User: The target is the peptidase C51 domain of the probable autolysin LDP from Staphylococcus aureus.

Target sequence: VPTVPVAHNYNKSVANRGNLYAYGNCTYYAFDRRAQLGRSIGSLWGNANNWNYAAKVAGFKVDKTPEVGAIFQTAAGPYGHVGVVESVNPNGTITVSEMNYAGFNVKSSRTILNPGKYNYIH

Starting antibody Fv, with heavy (HC) and light (LC) chains each numbered sequentially: VH: EVQLVQSGAEVKKPGASVKVSCKASGYAFLGYFIHWVRQAPGQGLEWIGGILPLVGLTKYRRKFQGRVTMTADTSTSTVYMELSSLRSEDTAVYYCTRDGVNNIEGPLAYWGQGTLVTVSS VL: DVQVTQSPSSLSASVGDRVTITCRSSQSLIDYYGNFGLSWYLHKPGKAPQLLIYGASNRASGVPDRFSGSGSGTDFTLTISSLQPEDFATYYCLQHDSNRFTFGQGTKVEIK

Modelled complex:
């Protein structure tokens, strides 16, 4: 049973400079996490469902293969969703970190059982 | 404040094309779809399609595929919808409207004033 | 193609009445928060549509408390708890998925 999320005091990194995504959103977190990893991305890519296109135009590799530190991305639903791959597991699953999955402004981790359904922005 | 300002009314003959503009201000223009919705007299609202200005990505309702072209001019923050091979059934008020911002604003909360396109012999 | 169907097509009501409008989608409309890509709009002749409810149940800014939305999966309801004179209009549900939209056919709410 997933724990009920507790808001809001996720500690943004000093590398989170120039983050124009809405605070508490999955996009905000993915930007910050990528900056922490030294793999900074653009701040004007809009809603998550558009990130695969925006990333490609900005020169990032986008494919279906997960990699630690890559953004996992889906366009499904009204706005899509993004987060960051924290591990690629031997059993073919991935473990990710994200916000806005377990609730607005909630940081959480989960294991994704079918990673082939997502785009990955490297 | 978010504003969407559309070009003025048009009268066209069947078979012609029409191009309606929508100038956006008050938000980060490139990163959010602008959509087009119409309402013909006595009819409901009908989504036509949308464009993401950042990359020129378009999504069109199947009914309009092949007759509609949407473009964006990033230097003027303006999108255009061109509808070709016009018929009397295309007589409608055409609105531009902007996608939502996740967890901040619902979709299609801001609308242009509408542009009446009349197709008549 | 996702299809959405509203019912009823029209209804007559008096000021103060509770009004219920339904919308059914051909596919489940779940987003990443467990909310649904389903919104409700009010439309009056000569004006642009007005967003009332998004994510099935979230009231848009400035929308009075008498408007509420509910539902899950494929079945959704807009409720007006006590109809006011300004509420006589046509109401639309809107499905939203993957940068595509589908409007329901509309429900006209008329004064009795």
């Amino acid at each position: 049973v997933p724990t009920v999320p507790v808001a809001h005091n996720y500690n943004k990194s000093v590398a989170n400079r120039g983050n124009l995504y809405a605070y508490g959103n999955c996009t905000y977190y993915a930007f910050d996490r990528r900056a922490q990893l030294g793999r900074s991305i653009g701040s004007l890519w809009g809603n998550a469902n558009n990130w695969n296109y925006a990333a490609k135009v900005a020169g990032f590799k986008v494919d279906k293969t997960p990699e630690v530190g890559a953004i996992f991305q889906t366009a499904a639903g009204p706005y899509g969703h993004v987060g960051v791959v924290e591990s690629v597991n031997p059993n073919g699953t991935i473990t990710v970190s994200e916000m806005n999955y377990a609730g607005f402004n909630v940081k959480s981790s989960r294991t994704i059982l079918n990673p082939g359904k997502y785009n990955y922005i490297h | 404040e978010v504003q969407l300002v559309q070009s003025g009314a048009e009268v066209k003959k069947p078979g012609a094309s029409v191009k309606v503009s929508c100038k956006a201000s008050g938000y980060a223009f490139l990163g959010y779809f602008i959509h087009w919705v119409r309402q013909a007299p006595g009819q409901g609202l009908e989504w036509i399609g949308g464009i993401l200005p950042l990359v020129g990505l378009t999504k069109y309702r199947r009914k309009f595929q092949g007759r509609v072209t949407m473009t964006a001019d990033t230097s003027t923050s303006t999108v255009y919808m061109e509808l070709s091979s016009l018929r009397s059934e295309d007589t409608a008020v055409y609105y531009c409207t902007r996608d939502g911002v996740n967890n901040i604003e619902g979709p299609l909360a801001y609308w242009g004033q509408g542009t009446l396109v009349t197709v008549s012999s | 193609d996702v299809q959405v169907t509203q019912s009823p097509s029209s209804l007559s009501a008096s000021v103060g009445d509770r009004v219920t409008i339904t919308c059914r989608s051909s596919q489940s409309l779940i987003d990443y928060y467990g909310n649904f890509g389903l919104s409700w709009y009010l439309h009056k002749p000569g004006k642009a549509p007005q967003l009332l409810i998004y994510g099935a149940s979230n009231r848009a800014s400035g929308v009075p408390d008498r408007f509420s939305g509910s539902g899950s999966g494929t079945d959704f309801t807009l409720t007006i708890s006590s109809l006011q004179p300004e509420d006589f209009a046509t109401y639309y549900c809107l499905q939203h998925d993957s940068n595509r939209f589908t409007f329901g056919q509309g429900t006209k709410v008329e004064i009795k």

Expert: Every structure and binding outcome here is computed, not measured.

User: Does HC N102V weaken or strengthen association with the target?

Expert: It is predicted to weaken it. Valine keeps this CDR-H3 position's backbone hydrogen bonds to target N25 and N47 and its packing against Y79, so local contacts don't explain the drop. The cost may lie elsewhere: although some new contacts form, those from HC F33 to target N50, HC I104 to target A22 and LC S98 to target A75 disappear. The starting design remains the baseline.

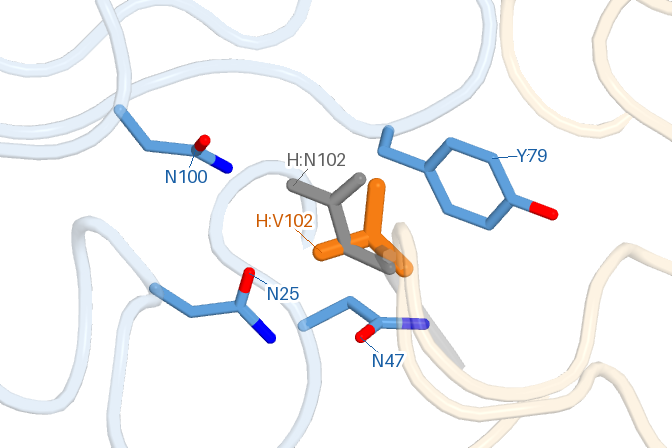
HC N102V, with the old side chain gray, the new one orange, and target N25, N47, Y79 and N100 blue. Here and below, any dashes link polar atoms that lie close in one sampled model; the description keeps to bonds found in a majority of the models.

User: Does LC Y33L improve binding, or is it a liability?

Expert: Neither; it is predicted to be neutral. The CDR-L1 tyrosine hydrogen-bonds to target N100 and lies against N100, G103 and F104. Leucine instead meets target H81 and Y101, which neighboring LC Y32 gives up, suggesting that the loop can redistribute its contacts at little cost. The baseline stays.

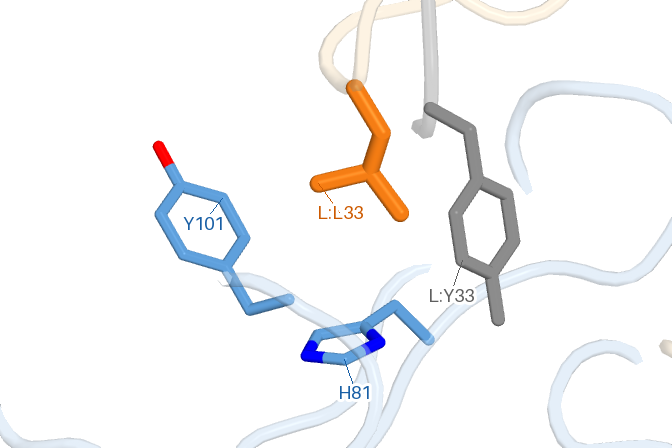
LC Y33L beside target H81 and Y101, with the old binder overlaid on the new pose.

User: How would LC Y32L change the interaction?

Expert: It likely wouldn't, according to the prediction. Tyrosine touches target T74, H81 and Y101, while the smaller leucine reaches only H81. New hydrogen bonds from HC G31 to target G46 and HC D99 to target N47 may compensate. The mutation is not kept.

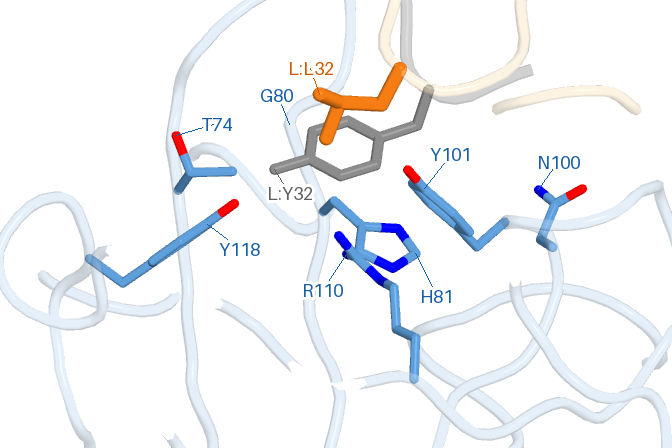
LC Y32L among target T74, G80, H81, N100, Y101, R110 and Y118.

User: How does LC Y33T stack up against the baseline?

Expert: Roughly level in predicted binding, so tyrosine stays. Threonine trades the contacts with target N100, G103 and F104 for one with Y101, and LC Y32 gains a hydrogen bond to target H81. With both leucine and threonine tolerated, the aromatic ring seems dispensable here.

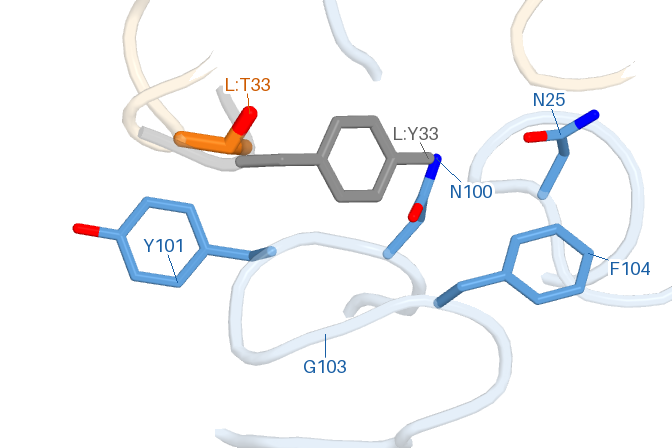
LC Y33T with target N25, N100, Y101, G103 and F104.

User: Is it correct to say that HC N103Q outperforms the baseline?

Expert: No; predicted binding is on par, and the baseline holds. The CDR-H3 asparagine rests against target F104, whereas glutamine, one carbon longer, touches target Y79 and hydrogen-bonds to N100. HC I104 shifts from target A22 to F104, so this looks like an even exchange.

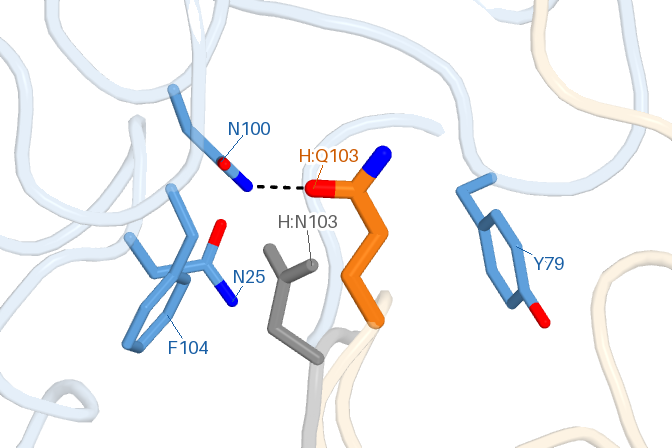
HC N103Q with target N25, Y79, N100 and F104.

User: Might HC G31Y be expected to bind more poorly?

Expert: No; it is expected to bind better. Glycine in CDR-H1 only grazes target L44 through N47 and N50. Tyrosine settles against target L44, W45 and A54, and covering these nonpolar residues with a broad ring plausibly outweighs the lost hydrogen bond from LC S98 to target A75. This design becomes the baseline.

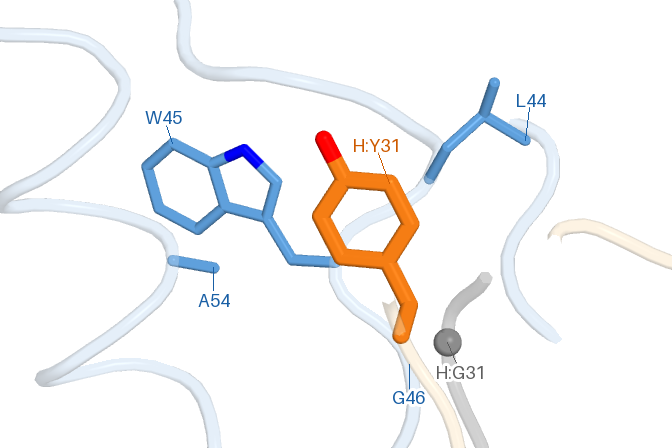
HC G31Y with target L44, W45, G46 and A54.

User: Does HC P107L weaken or strengthen the association?

Expert: It probably weakens it, though the prediction leaves some doubt. Proline in CDR-H3 just brushes target Y79, while leucine presses against both P78 and Y79. However, LC H96 loses its own contact with target Y79. Leucine may be displacing a neighbor, or the loop may benefit from proline's rigidity. Proline stays.

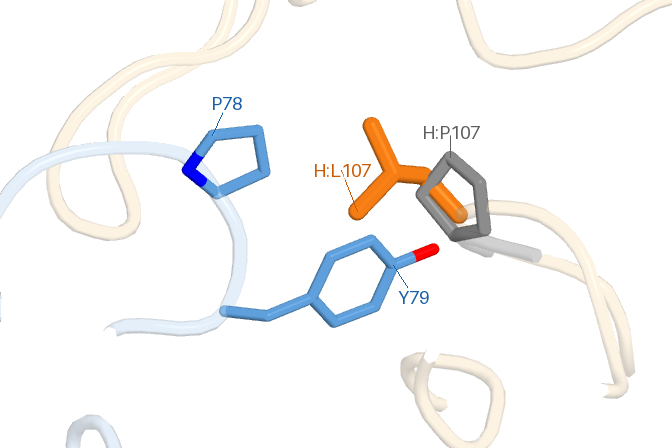
HC P107L beside target P78 and Y79.

User: Is LC N35A an improvement or a liability?

Expert: It improves predicted binding. Neither residue at this CDR-L1 position makes lasting contact with the target, and LC D31 even loses its contact with target P78, so the contacts don't explain the gain. A small nonpolar side chain might suit the loop's shape better. The baseline is now HC G31Y + LC N35A.

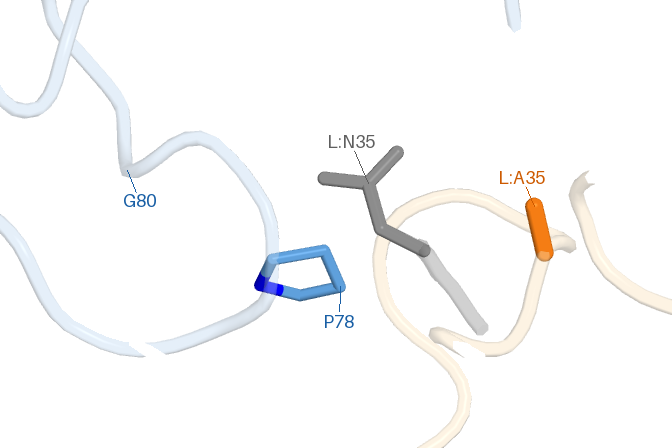
LC N35A with target P78 and G80.

User: How would LC N99Q change the interaction?

Expert: It would be expected to weaken it. Asparagine in CDR-L3 hydrogen-bonds to target N49 and N50, but glutamine finds no stable partner, and nearby LC D97 loses its hold on target G77. Both side chains end in an amide, which suggests that the shorter reach is what fits. The baseline is unchanged.

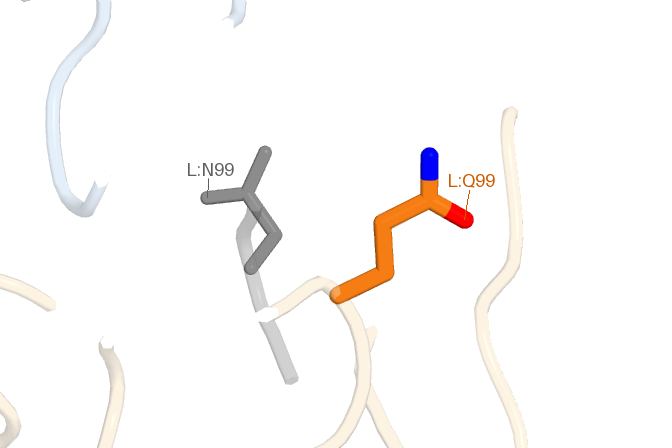
LC N99Q, with the old binder overlaid on the new pose and no target residue near enough to draw.

User: How does HC Y31V compare with the baseline?

Expert: It falls behind in predicted binding. Valine touches target W45 and G46 but misses L44 and A54, which tyrosine reaches. Being hydrophobic is apparently not enough: both glycine and valine trail a ring large enough to span this patch. Tyrosine is retained.

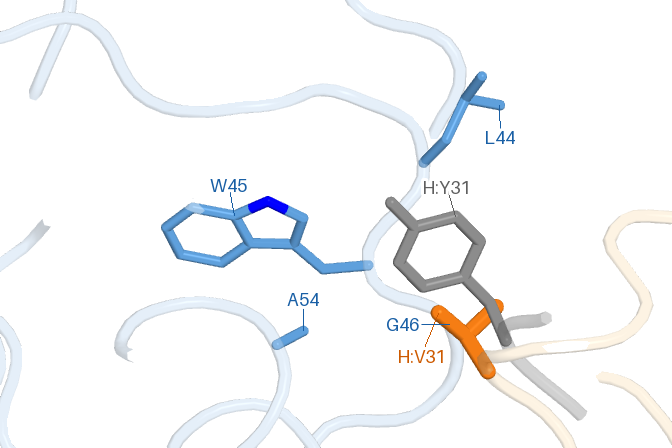
HC Y31V with target L44, W45, G46 and A54.

User: Is it correct that LC D31Y outperforms the baseline?

Expert: Yes, slightly, in predicted binding. The CDR-L1 aspartate has no persistent target contact in the baseline, while tyrosine lies against target G77 and P78. Aromatic rings often sit well on glycine and proline, which may contribute. HC N103 also switches its hydrogen bond from target N25 to N100. The baseline becomes HC G31Y + LC N35A + LC D31Y.

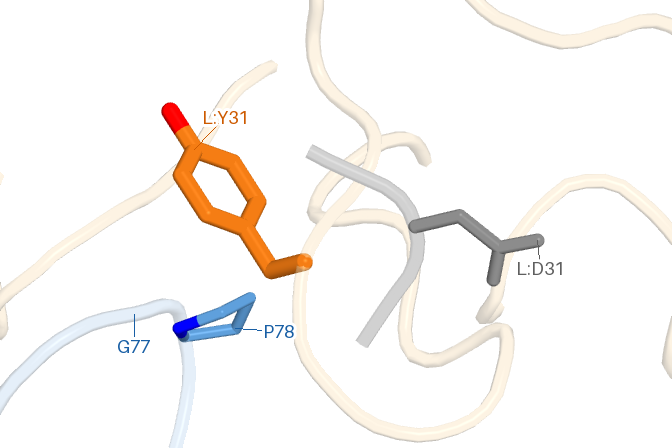
LC D31Y beside target G77 and P78.

User: Might LC Y31L bind more poorly?

Expert: No; binding is expected to be similar. Leucine loses the packing against target G77 and P78, and the HC N103 hydrogen bond returns to target N25. That these changes cost so little suggests the ring's contact is a minor contributor. The baseline keeps tyrosine.

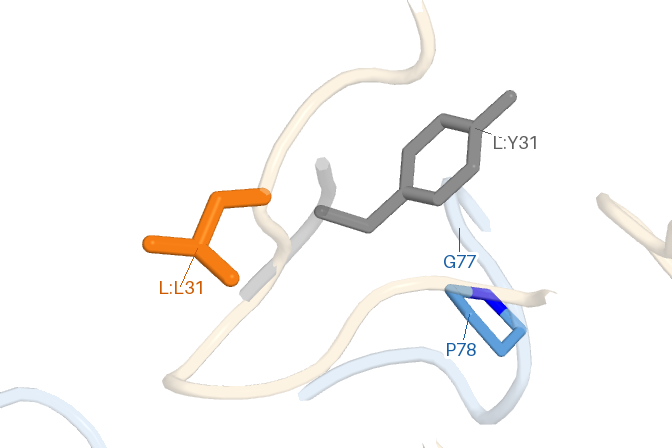
LC Y31L with target G77 and P78.

User: Does HC N103G weaken or strengthen the association?

Expert: It weakens the modelled association. Asparagine hydrogen-bonds to target N100 and leans on F104; glycine loses the bond and scarcely reaches the ring. LC D97 and LC S98 also lose their hydrogen bonds to target G77. Removing the side chain may leave a gap or make CDR-H3 too flexible, and the mutation is dropped.

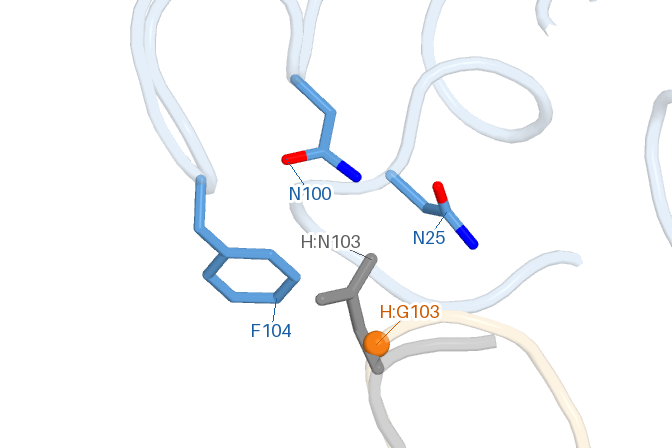
HC N103G with target N25, N100 and F104.

User: Does LC S98M improve binding, or is it a liability?

Expert: Neither; the predicted effect is neutral, and serine stays. Methionine adds a contact with target A76 and preserves this CDR-L3 position's hydrogen bond to target G77. That bond joins backbone to backbone, which may explain why such a different side chain is tolerated.

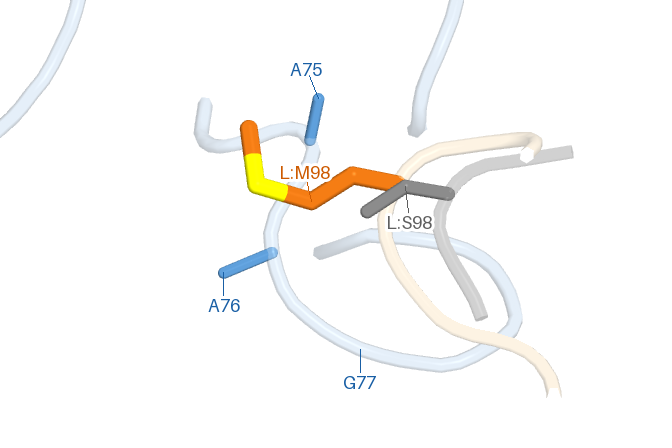
LC S98M beside target A75, A76 and G77.

User: How would LC H96V change the interaction?

Expert: Little change is predicted. Histidine in CDR-L3 contacts target P78 and Y79, while valine keeps only P78. A new hydrogen bond from LC S98 to the backbone of target A75, and packing of HC L52 against target Y53, may offset the loss. The baseline stands.

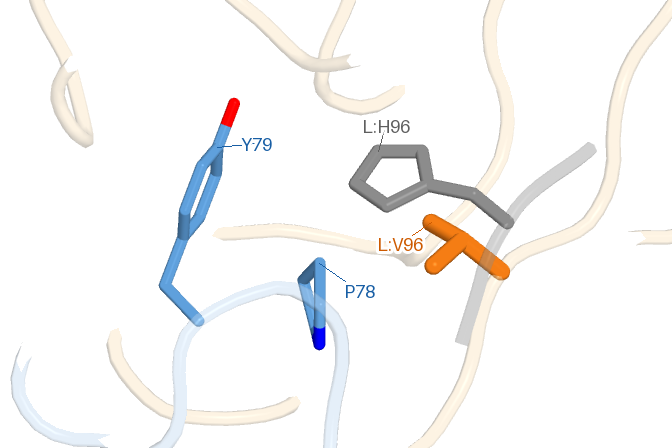
LC H96V beside target P78 and Y79.

User: How does HC N103L stack up against the baseline?

Expert: About level in computed binding, so it is not adopted. Leucine cannot make the side-chain hydrogen bond to target N100, but it holds on to F104 and adds packing against N25. It is close to asparagine in size and branching, so fit may matter more here than polarity.

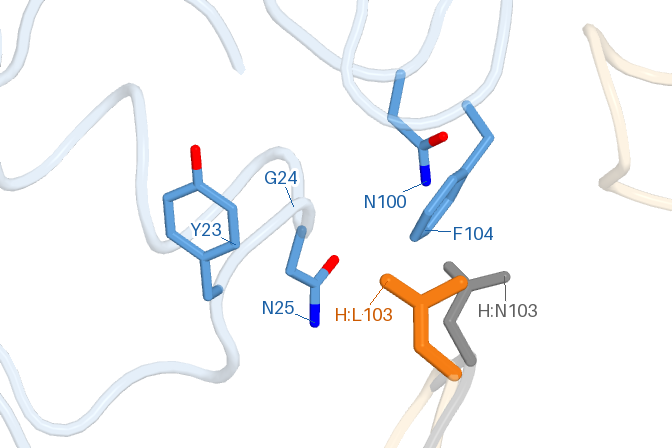
HC N103L among target Y23, G24, N25, N100 and F104.

User: Is it correct to say that HC N103M outperforms the baseline?

Expert: No; it is predicted to underperform. Like leucine, methionine gives up the hydrogen bond to target N100 and touches N25 and F104, so those contacts don't explain the difference. Length alone is an unlikely cause, since glutamine is tolerated on the starting design. A flexible chain without an amide to anchor it may fit less well. Asparagine stays.

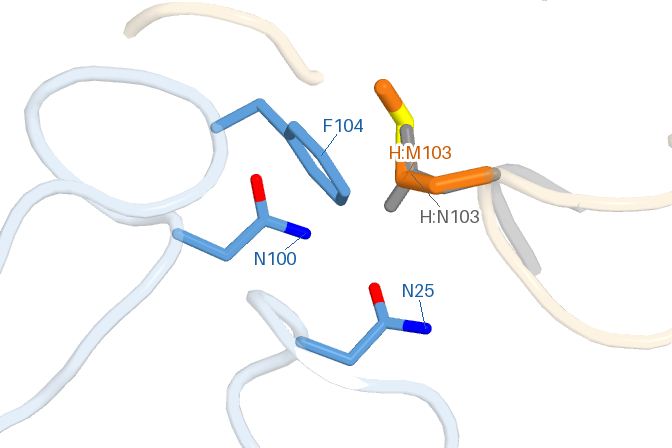
HC N103M with target N25, N100 and F104.

User: Might LC Y31E be expected to bind more poorly?

Expert: No; predicted binding is similar. Glutamate loses tyrosine's contacts with target G77 and P78 and forms no lasting ones, while LC S98 gains a hydrogen bond to target N49. This argues against negative charge alone explaining aspartate's slight disadvantage. The baseline is retained.

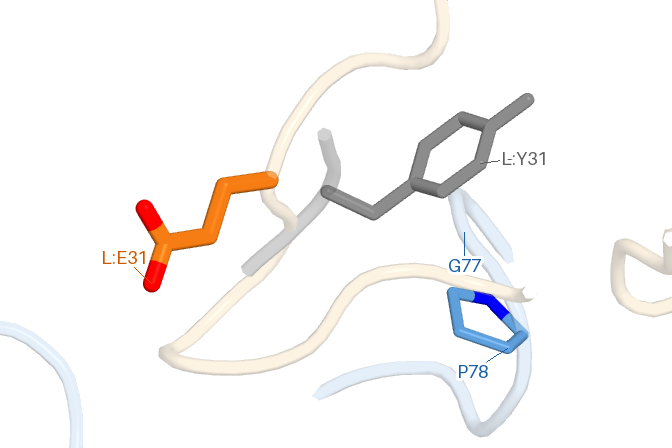
LC Y31E with target G77 and P78.

User: Which design is best overall?

Expert: HC G31Y + LC N35A + LC D31Y, which is predicted to bind far better than the starting design.

Its sequence: VH: EVQLVQSGAEVKKPGASVKVSCKASGYAFLYYFIHWVRQAPGQGLEWIGGILPLVGLTKYRRKFQGRVTMTADTSTSTVYMELSSLRSEDTAVYYCTRDGVNNIEGPLAYWGQGTLVTVSS VL: DVQVTQSPSSLSASVGDRVTITCRSSQSLIYYYGAFGLSWYLHKPGKAPQLLIYGASNRASGVPDRFSGSGSGTDFTLTISSLQPEDFATYYCLQHDSNRFTFGQGTKVEIK

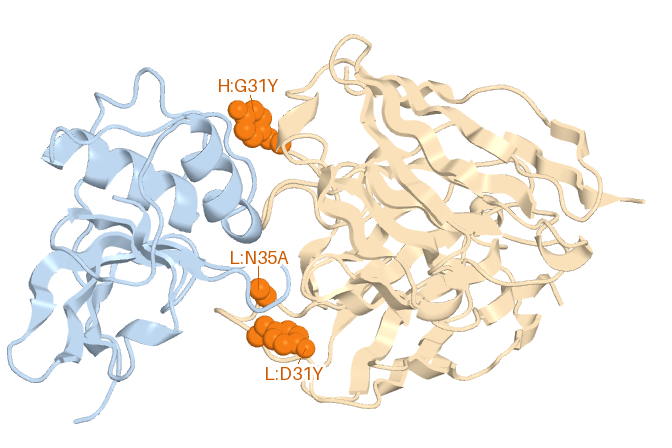
The whole final complex, with the target pale blue, the binder pale orange and the side chains that differ from the start as orange spheres.

User: What does this target want from a binder?

Expert: The predictions favor a large aromatic side chain at HC 31, spanning target L44, W45 and A54. Alongside it, hydrophobic HC F33, L52, L54, V55 and L57 cover the target helix from N50 to V57, though no design varies them. CDR-H3 supplies backbone hydrogen bonds to target N25 and N47, with asparagine preferred over valine at HC 102. HC 103, near target N100 and F104, accepts asparagine, glutamine or leucine.

On the light chain, LC H96, D97 and S98 hold the target loop from G77 to Y79, and the predictions favor a short amide at LC 99 and alanine over asparagine at LC 35. Tyrosine at LC 31 has a slight edge over aspartate, but leucine and glutamate do about as well as tyrosine. LC 32, 33, 96 and 98 tolerate the substitutions tried.

The predictions disfavor glycine or valine at HC 31, valine at HC 102, glycine or methionine at HC 103, glutamine at LC 99 and, less certainly, leucine in place of HC P107.